# A helical minibinder on the helix-and-strand face of a DUF4325 domain

## The covered surface

The target was a DUF4325 domain-containing protein from an Oxalobacteraceae bacterium, and the surface under study combined helix residues with a neighbouring strand. It was mixed in character: greasy patches lay beside both acidic and basic side chains. The binder was a 94-residue minibinder that reached this surface mostly through its second helix, with help from the first. Every structure described here, and every gain, loss or absence of change, was computed and not measured.

Target sequence: MKPSLRTPNEIGIRFLGSRDRARELRHQVEKMLAESGEVTLDFSDIQVGQSFVDELVGVLLLVRGPGVLEQLIFKSCAPNVRAAIEFVVADRYDEYVRTRAH

Starting binder sequence: MSREEEIRRELEELRRRLEAAVERKIEEIRRAESLEEAADLYEEQVFRLRMSAMGFPMEHGGNVPEHLKEALERVVRELEERLEAALEEVRRRQ

Computed backbone of the complex, before any changes:
């Protein structure tokens, strides 16, 4: 019998939304993506602001490209968190295309 | 191989990956202990489908032929319908 543990590709989002904490978490996610094809971001138990979401997800999209969106699972998101993610993705997508297209 | 044929091949590969992810999520939904848990799992996967679908034309610089964009939209709709059916199974058990 195995104990109930969080899977190795899942990370909990437990902060109140500082950009510094989002940056630290993003680096952990980047490491996990290098080791796994999928990473689950668990948004249980927190409120997050748009700047937190941008640093965590938006910068990932910019650095790794839009394919990263297939590799991320957004778990337990409240509607306002989902809306923030959608806004950030659309905003950073435009930037990504501009910096890679000529 | 033409640009359109390359995009079509990549779309088919994406479709297969999305279908696999949906089938796995359907099993999680079926095992849910409550309707609330099932609904959360459903919404999680629908959101994942939408994010993946947004990313695909972006990877091709927006130069995806219209019929392939429509094909992707149909794939997403079909997968969402499967997820909805799984959620309804759980709802009927309540």
């Amino acid at each position: 019998m195995k104990p109930s543990l969080r899977t190795p590709n899942e990370i909990g989002i437990r902060f109140l939304g500082s950009r510094d904490r989002a940056r630290e978490l993003r680096h952990q996610v980047e490491k996990m993506l290098a080791e796994s094809g999928e990473v689950t971001l668990d948004f249980s138990d927190i409120q997050v602001g748009q700047s937190f979401v941008d640093e965590l997800v938006g910068v990932l999209l910019l650095v790794r490209g839009p394919g990263v969106l297939e590799q991320l699972i957004f778990k337990s998101c409240a509607p306002n968190v989902r809306a923030a993610i959608e806004f950030v993705v659309a905003d950073r997508y435009d930037e990504y295309v501009r910096t890679r297209a000529h | 191989m033409s640009r359109e044929e390359e995009i079509r091949r990549e779309l088919e590969e994406l479709r297969r990956r999305l279908e696999a992810a949906v089938e796995r999520k359907i099993e999680e939904i079926r095992r849910a202990e409550s309707l609330e848990e099932a609904a959360d799992l459903y919404e999680e996967q629908v959101f994942r489908l939408r994010m993946s679908a947004m990313g695909f034309p972006m990877e091709h610089g927006g130069n995806v032929p219209e019929h392939l964009k429509e094909a992707l939209e149909r794939v997403v709709r079909e997968l969402e319908e499967r997820l909805e059916a799984a959620l309804e199974e759980v709802r009927r058990r309540q």

On the target's helices, the starting binder met Pro66, Gly67, Glu70, Arg82, Ile85, Glu86, Val89 and Tyr93; on its strand, it met Ile73 and Phe74. Binder Phe47, in helix 2, lay at the centre, packed against target Phe74, Arg82, Ile85 and Glu86. Around it, binder Glu43 paired its charge with target Arg82, and binder Met58 lay against target Pro66 and Tyr93. Binder Glu59 packed on target Pro66 and hydrogen-bonded to the backbone of Gly67. The starting design served as the first current lead.

## Helix 2 beside Glu70 and the strand

The first variant combined V22A, R48H and M54R. Val22, in binder helix 1, had no steady contact with the target. In helix 2, Arg48 formed a salt bridge with target Glu38, hydrogen-bonded to the backbone of target Glu70 and packed on target Ile73, while Met54 packed on target Val89. The variant was a far better predicted binder, and all three edits were carried forward. His48 kept the hydrogen bond and the Ile73 packing but gave up the salt bridge, and Arg54 lightly touched target Glu86 and Val89. Binder Met58 also gained packing on Val89, although Arg17 and Arg24 lost their contacts with target Glu70 and Glu38. A positive charge near acidic Glu86 may have helped, but the three edits were not separated.

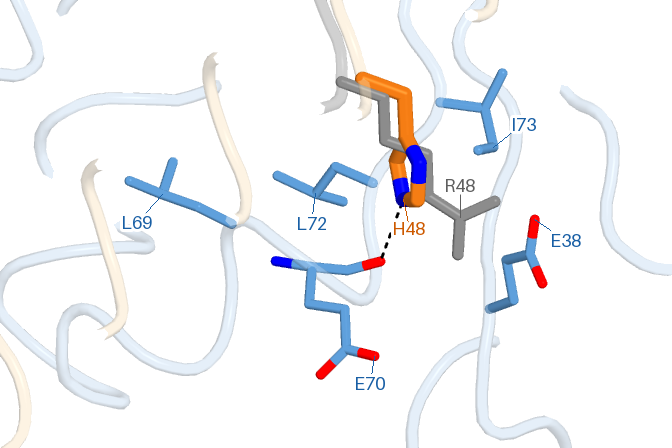
R48H, with the old side chain in gray, the new one in orange and target residues Glu38, Leu69, Glu70, Leu72 and Ile73 in blue. Here and below, any dashes link polar atoms that lie close in one sampled model; the discussion ignores those that don't recur across predictions.

The next variant joined D40E and E44M, both in binder helix 2. Asp40 had no steady target contact in the current lead; Glu44 packed on target Ile73 and Lys75. Together the edits were predicted to impair binding, so the lead was unchanged. Met44 held the same two neighbours, and Glu40 just reached target Ser76. A likely reason is that methionine placed no polar group beside the charged Lys75.

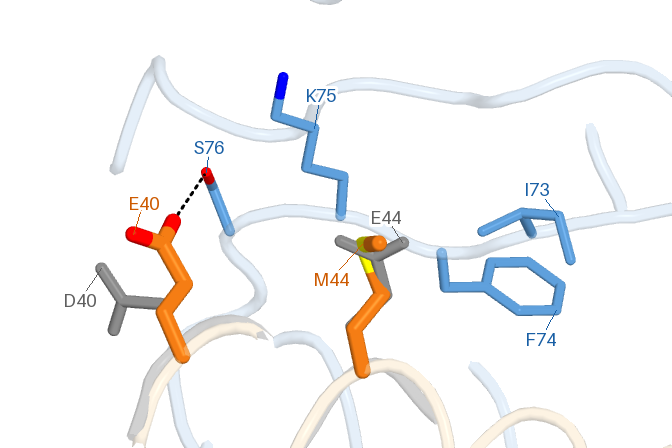
E44M and D40E, with target residues Ile73, Phe74, Lys75 and Ser76.

E44M was then paired with E80D. Glu44 again began packed on target Ile73 and Lys75, whereas Glu80, in binder helix 3, had no steady contact. This pair was expected to reduce affinity greatly, and neither edit was kept. Met44 now packed only on Lys75, Asp80 still met nothing, and binder Met58 lost its hold on target Val89. The missing Ile73 packing probably contributed, though E80D was not tested alone.

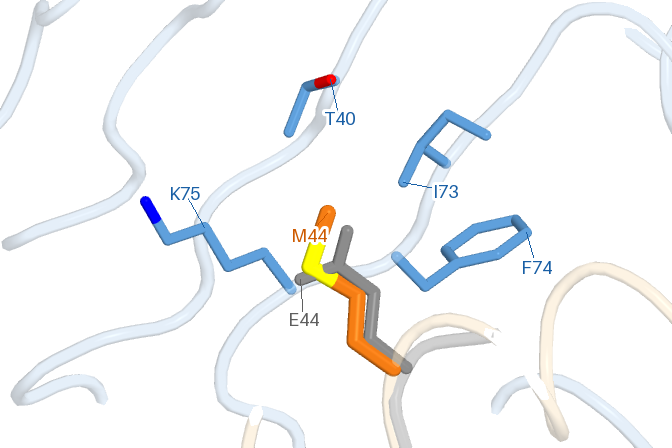
E44M, with target residues Thr40, Ile73, Phe74 and Lys75.

A three-edit variant followed: E23D, D40E and E44M. Binder Glu23, in helix 1, and Asp40 lacked steady target contacts, and Glu44 packed on target Ile73 and Lys75 as before. The combination was a poorer predicted binder than the current lead, which therefore stood. Asp23 remained without a contact, Glu40 hydrogen-bonded to target Ser76, and Met44 retained both of its neighbours. The new hydrogen bond evidently did not make up for the other changes, perhaps because a nonpolar side chain again faced Lys75.

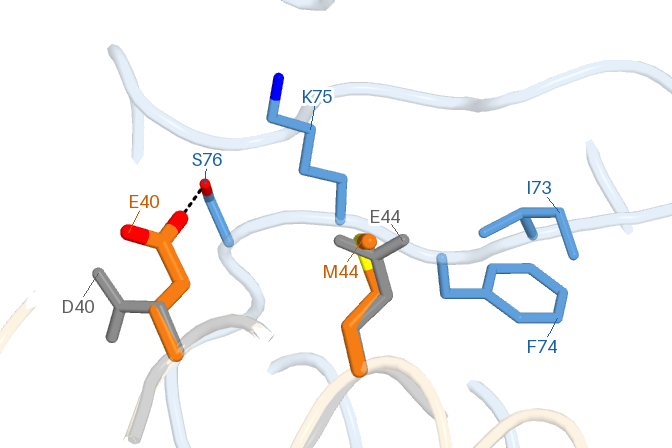
E44M and D40E, with target residues Ile73, Phe74, Lys75 and Ser76.

## From Arg82 to Glu86, and the helix around them

E43R, R54A and E59H changed three helix 2 positions whose contacts were all light in the current lead: Glu43 with target Arg82, Arg54 with target Glu86 and Val89, and Glu59 with target Pro66 and Gly67. The set was expected to hurt, and none of it was carried forward. Arg43 sat near Arg82 with the same charge, Ala54 only brushed target Tyr93, and His59 packed on Pro66. Elsewhere, binder Arg17 regained packing on target Glu70, while Leu14 lost its packing there and Met58 lost Val89. Repulsion between Arg43 and Arg82 is the simplest partial explanation.

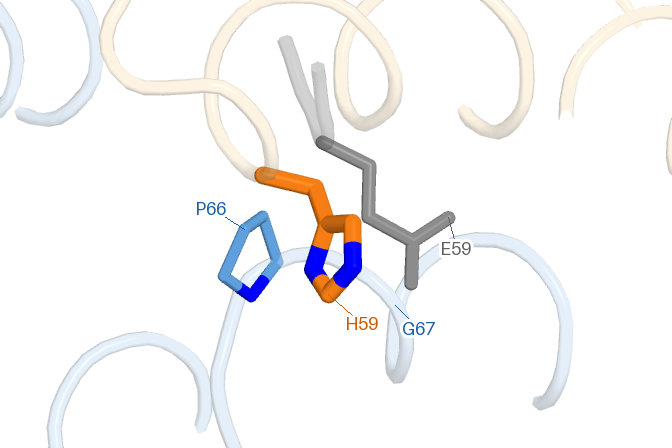
E59H, with target residues Pro66 and Gly67.

L14F, H48F and R54N spanned both binder helices. Leu14, in helix 1, packed on target Glu70; His48 hydrogen-bonded to the backbone of Glu70 and packed on target Ile73; Arg54 lightly touched target Glu86 and Val89. The variant was predicted to impair binding severely, and the lead did not move. The model could not place the three new side chains dependably against the target, so contacts offer no explanation and the harm cannot be assigned to one edit.

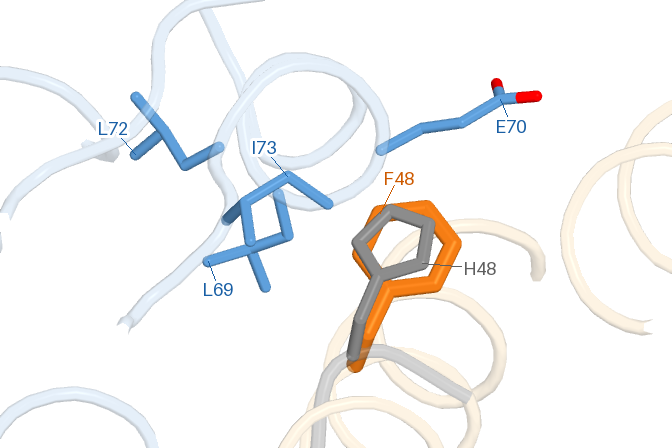
H48F, with target residues Leu69, Glu70, Leu72 and Ile73.

K25A and R50Y altered one residue in binder helix 1 and one in helix 2, neither of which had a steady target contact. Even so, this was a far poorer predicted binder, and both edits were dropped. Ala25 and Tyr50 also made no steady contact. The interface does not explain the size of the loss; it shows only that a position without a direct contact is not necessarily free to change.

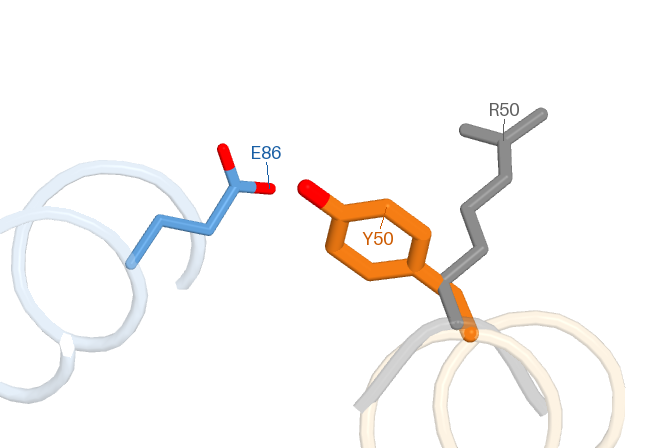
R50Y, with target residue Glu86.

F47Y came with E59S. Phe47 packed on target Phe74, Arg82, Ile85 and Glu86, and Glu59 lightly touched target Pro66 and Gly67. The pair was expected to reduce affinity by a wide margin, leaving the lead in place. Tyr47 still packed on Phe74 and Arg82 and hydrogen-bonded to Glu86, but its packing on Ile85 was gone. Ser59 made only light contacts, now including target Glu70; binder Phe56 gained packing on Glu70, and Met58 lost Val89. Tyrosine's added hydroxyl may have suited this largely nonpolar site poorly, although E59S could also have contributed.

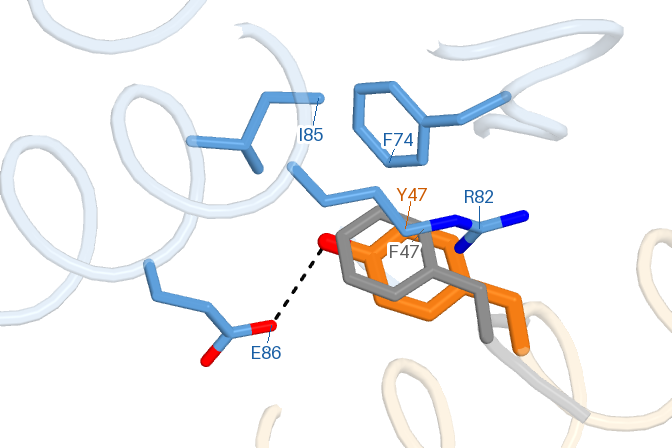
F47Y, with target residues Phe74, Arg82, Ile85 and Glu86.

F47W was next combined with H48F, again in binder helix 2. The old Phe47 packed on target Phe74, Arg82, Ile85 and Glu86; His48 packed on target Ile73 and hydrogen-bonded to the backbone of Glu70. Binding was predicted to be much impaired, and neither edit was retained. Neither new aromatic side chain had a trustworthy placement, so no contact-based reason can be given.

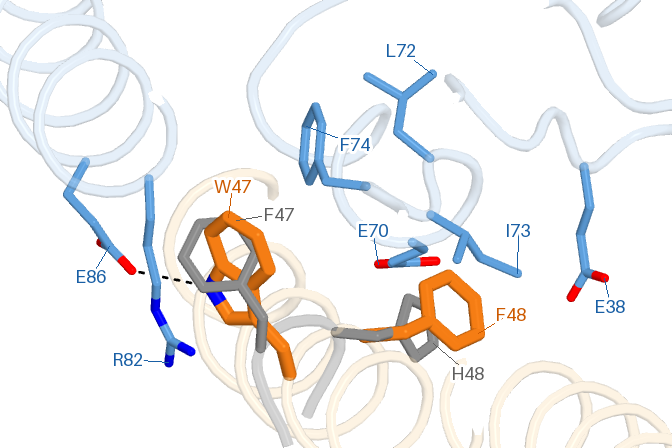
F47W and H48F, with target residues Glu38, Glu70, Leu72, Ile73, Phe74, Arg82 and Glu86.

## The far end of helix 2

E44Q was tried with M58I. Glu44 packed on target Ile73 and Lys75, and Met58 packed on target Pro66, Val89 and Tyr93. The variant was a far poorer predicted binder, and the current lead survived. Gln44 kept both neighbours. Ile58 held Pro66 and Tyr93 but exchanged Val89 for target Tyr96 and Val97. Binder Arg17 regained packing on target Glu70, and the backbone of binder Gly55 hydrogen-bonded to Tyr93. Isoleucine's shorter, less flexible side chain may have fitted this nonpolar site less well, though the edits came together.

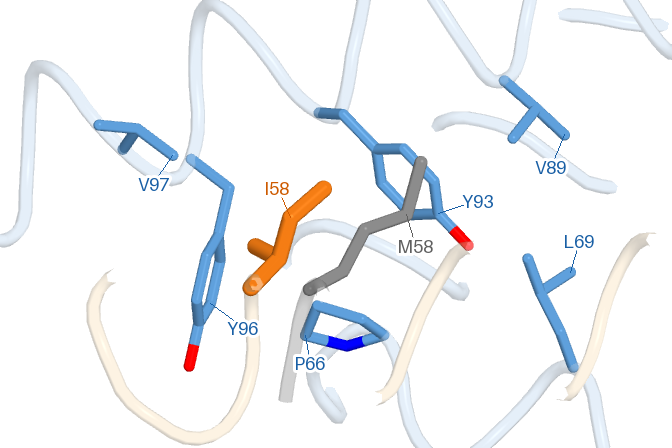
M58I, with target residues Pro66, Leu69, Val89, Tyr93, Tyr96 and Val97.

R54Y, G55P and G61L changed two positions in binder helix 2 and one in the loop beyond it. All three began with light contacts: Arg54 with target Glu86 and Val89, Gly55 with target Pro66 and Leu69, and Gly61 with target Tyr93. Together they were expected to hurt, so none was adopted. Tyr54 packed on target Val89, Ala90 and Tyr93, and Pro55 on Pro66, Leu69 and Tyr93, while Leu61 made no steady contact. Yet binder Met58 lost its packing on Pro66 and Val89, and Leu14 lost Glu70. The new nonpolar contacts may simply have displaced better ones.

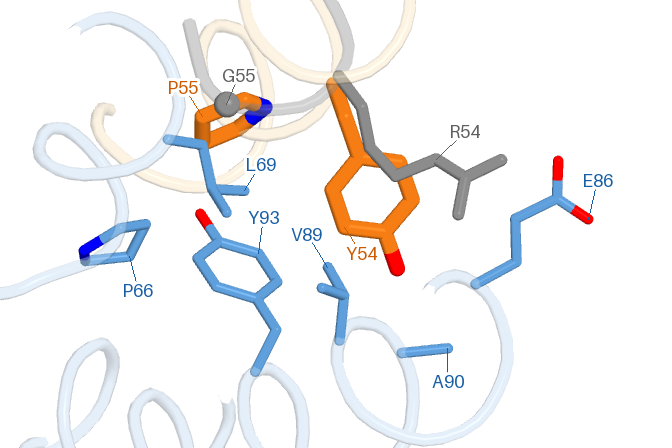
R54Y and G55P, with target residues Pro66, Leu69, Glu86, Val89, Ala90 and Tyr93.

## Charges facing Arg82 and Glu86

E43W and R54D were tested together. In the lead, binder Glu43 lightly touched target Arg82, and Arg54 lightly touched target Glu86 and Val89. The result was a large predicted loss of affinity, and the lead was retained. Trp43 packed more fully on Arg82, but Asp54 had no steady contact. Both edits ran against the local charges, one removing a negative group near Arg82 and the other placing one near Glu86, which is a plausible shared reason.

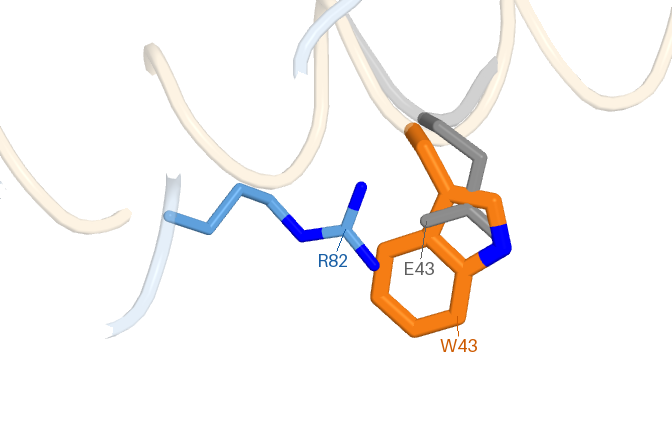
E43W, with target residue Arg82.

E43K was then joined with H48F. Glu43 lightly touched target Arg82, and His48 hydrogen-bonded to the backbone of target Glu70 while packing on Ile73. The pair was predicted to impair binding markedly, so both edits were set aside. Lys43 still grazed Arg82, and Phe48 packed on target Glu70, Leu72 and Ile73. Phenylalanine's wider packing came without the hydrogen bond, which its nonpolar side chain cannot make; that loss may have mattered, alongside the like charge at position 43.

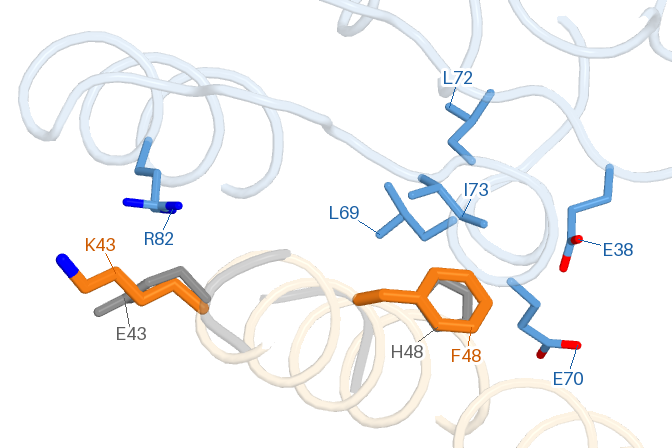
H48F and E43K, with target residues Glu38, Leu69, Glu70, Leu72, Ile73 and Arg82.

## Around Leu69, Ser76 and Tyr93

E44Q returned, this time with G55A. Glu44 packed on target Ile73 and Lys75, and Gly55 lightly touched target Pro66 and Leu69. The variant was a better predicted binder, and both edits entered the current lead. Gln44 kept its neighbours, and Ala55 packed on Leu69. Binder Asp40 now packed on target Ser76 and hydrogen-bonded to both its side chain and its backbone, although Leu14 lost Glu70 and Met58 lost Val89. Alanine's small nonpolar side chain probably suited Leu69, but the share owed to each edit is unknown.

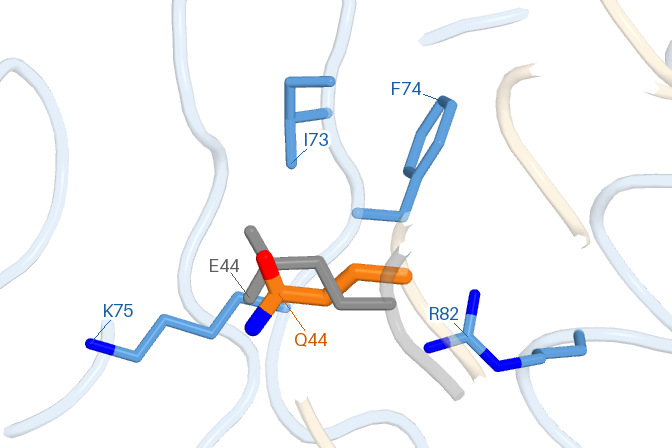
E44Q, with target residues Ile73, Phe74, Lys75 and Arg82.

P57L and E78D changed residues in binder helices 2 and 3 that had no steady target contact. This pair was predicted to improve binding, and it too was carried forward. Leu57 and Asp78 themselves still met nothing on the target. Nearby, however, binder Met58 regained packing on target Val89 and its backbone hydrogen-bonded to Tyr93, while Glu59 hydrogen-bonded to the backbone of target Gly67. Any benefit was therefore probably indirect, perhaps because leucine suits a helix better than proline does.

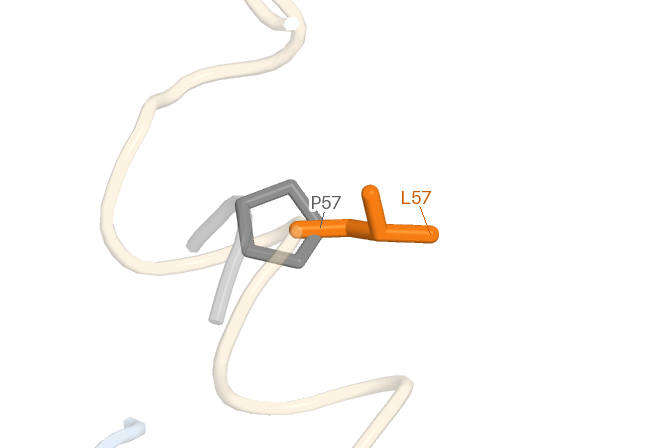
P57L, where no target residue is close enough to be drawn.

## Lys2, Lys75 and the Phe47 site

E33G, F47W and A55G were introduced as a set. Binder Glu33, in the loop between helices 1 and 2, packed on target Lys2 and formed a salt bridge with it. Phe47 packed on target Phe74, Arg82, Ile85 and Glu86, and Ala55 on target Leu69. The variant was expected to reduce affinity greatly, and the lead was kept. Gly33 lost Lys2 altogether, Trp47 held all four of its neighbours, and Gly55 made only light contacts with target Pro66, Gly67 and Leu69. Binder Glu43 gained a salt bridge with Arg82, but Asp40 lost its hydrogen bond to the Ser76 backbone. The broken charge pair with Lys2 is one likely cost; Trp47's contacts alone show no fault.

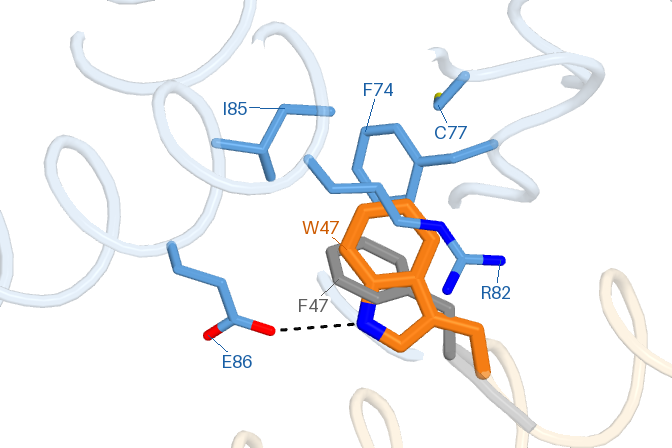
F47W, with target residues Phe74, Cys77, Arg82, Ile85 and Glu86.

E33G was tried again, now with Q44R. Glu33 had its salt bridge and packing with target Lys2, and Gln44 packed on target Ile73 and Lys75. This was a poorer predicted binder than the current lead, which remained as it was. Gly33 made no steady contact, and Arg44 kept both neighbours while bringing a second positive charge close to Lys75. Both edits worsened the charge match with a target lysine, a reasonable explanation for the pair but not for either edit alone.

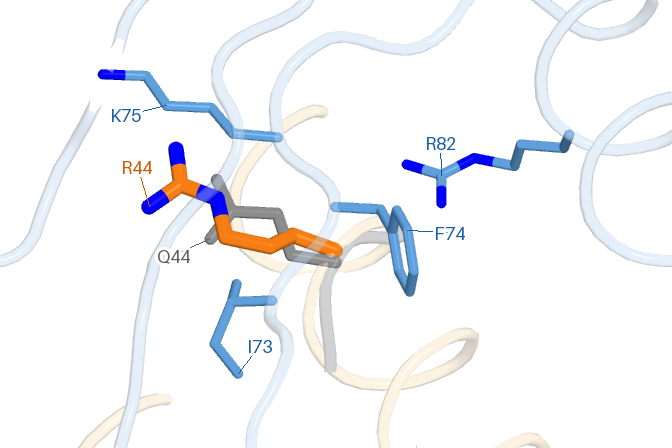
Q44R, with target residues Ile73, Phe74, Lys75 and Arg82.

F47L, R54I and V75K touched binder helices 2 and 3. Phe47 packed on target Phe74, Arg82, Ile85 and Glu86; Arg54 lightly touched Glu86 and Val89; the binder's Val75 had no steady contact. The set was predicted to impair binding, and the lead held. Leu47 lost Arg82 but kept the other three neighbours, Ile54 packed on target Val89 and Tyr93, and the binder's Lys75 met nothing. Binder Arg50 formed a salt bridge with Glu86, yet Met58 lost both Val89 and its backbone hydrogen bond to Tyr93. Leucine's lack of an aromatic ring may account for part of the loss.

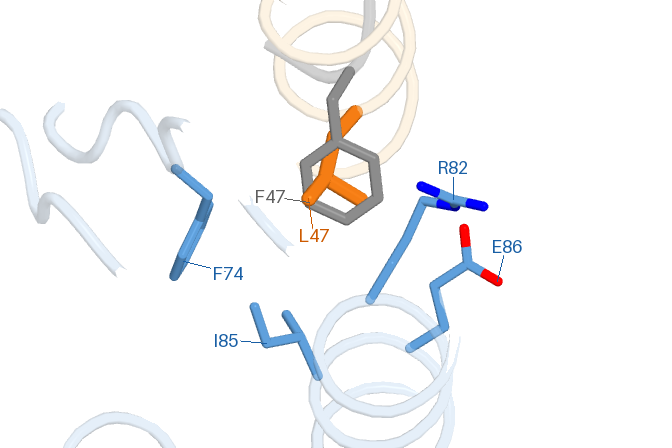
F47L, with target residues Phe74, Arg82, Ile85 and Glu86.

## The finished interface

The best design overall was therefore the lead that carried V22A, E44Q, R48H, M54R, G55A, P57L and E78D. It was a far better predicted binder than the starting design, and its modelled interface was well defined.

Final binder sequence: MSREEEIRRELEELRRRLEAAAERKIEEIRRAESLEEAADLYEQQVFHLRMSARAFLMEHGGNVPEHLKEALERVVRDLEERLEAALEEVRRRQ

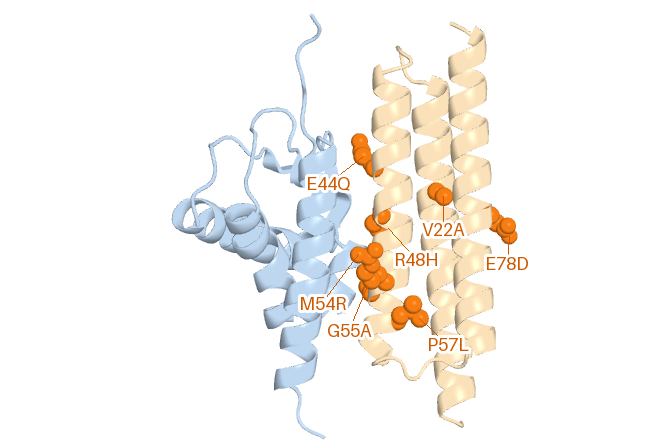
The whole final complex, with the target in pale blue, the binder in pale orange and the side chains that differ from the start as orange spheres.

## What this target wants from a binder

The predictions favored a nonpolar centre framed by matched charges. At the centre, binder position 47 did best as phenylalanine, facing target Phe74, Arg82, Ile85 and Glu86. Tyrosine, tryptophan and leucine all appeared in poorer variants, though never alone. Position 58 favored methionine against target Pro66, Val89 and Tyr93, with isoleucine tested only once, beside another edit. Position 55 seemed to want a small side chain: alanine packed on target Leu69, while proline and a return to glycine came with losses.

Beside the strand, histidine at position 48 combined packing on target Ile73 with a hydrogen bond to the Glu70 backbone, and every variant with phenylalanine there fared far worse. At position 44, glutamine was favored near target Lys75; methionine and arginine were not, which argues for a polar side chain without a positive charge.

Around the rim, the predictions favored acidic residues at position 33 for target Lys2 and at position 43 for target Arg82, and an arginine at position 54 near target Glu86. Asp40 was worth keeping for Ser76, Arg17 for its salt bridge with Glu70, and Glu59 for Pro66 and Gly67. The main things to avoid were like charges facing each other, a larger or more polar ring at position 47, and the assumption that more packing means better binding. Because the edits came in groups, these are preferences for testing, not settled rules.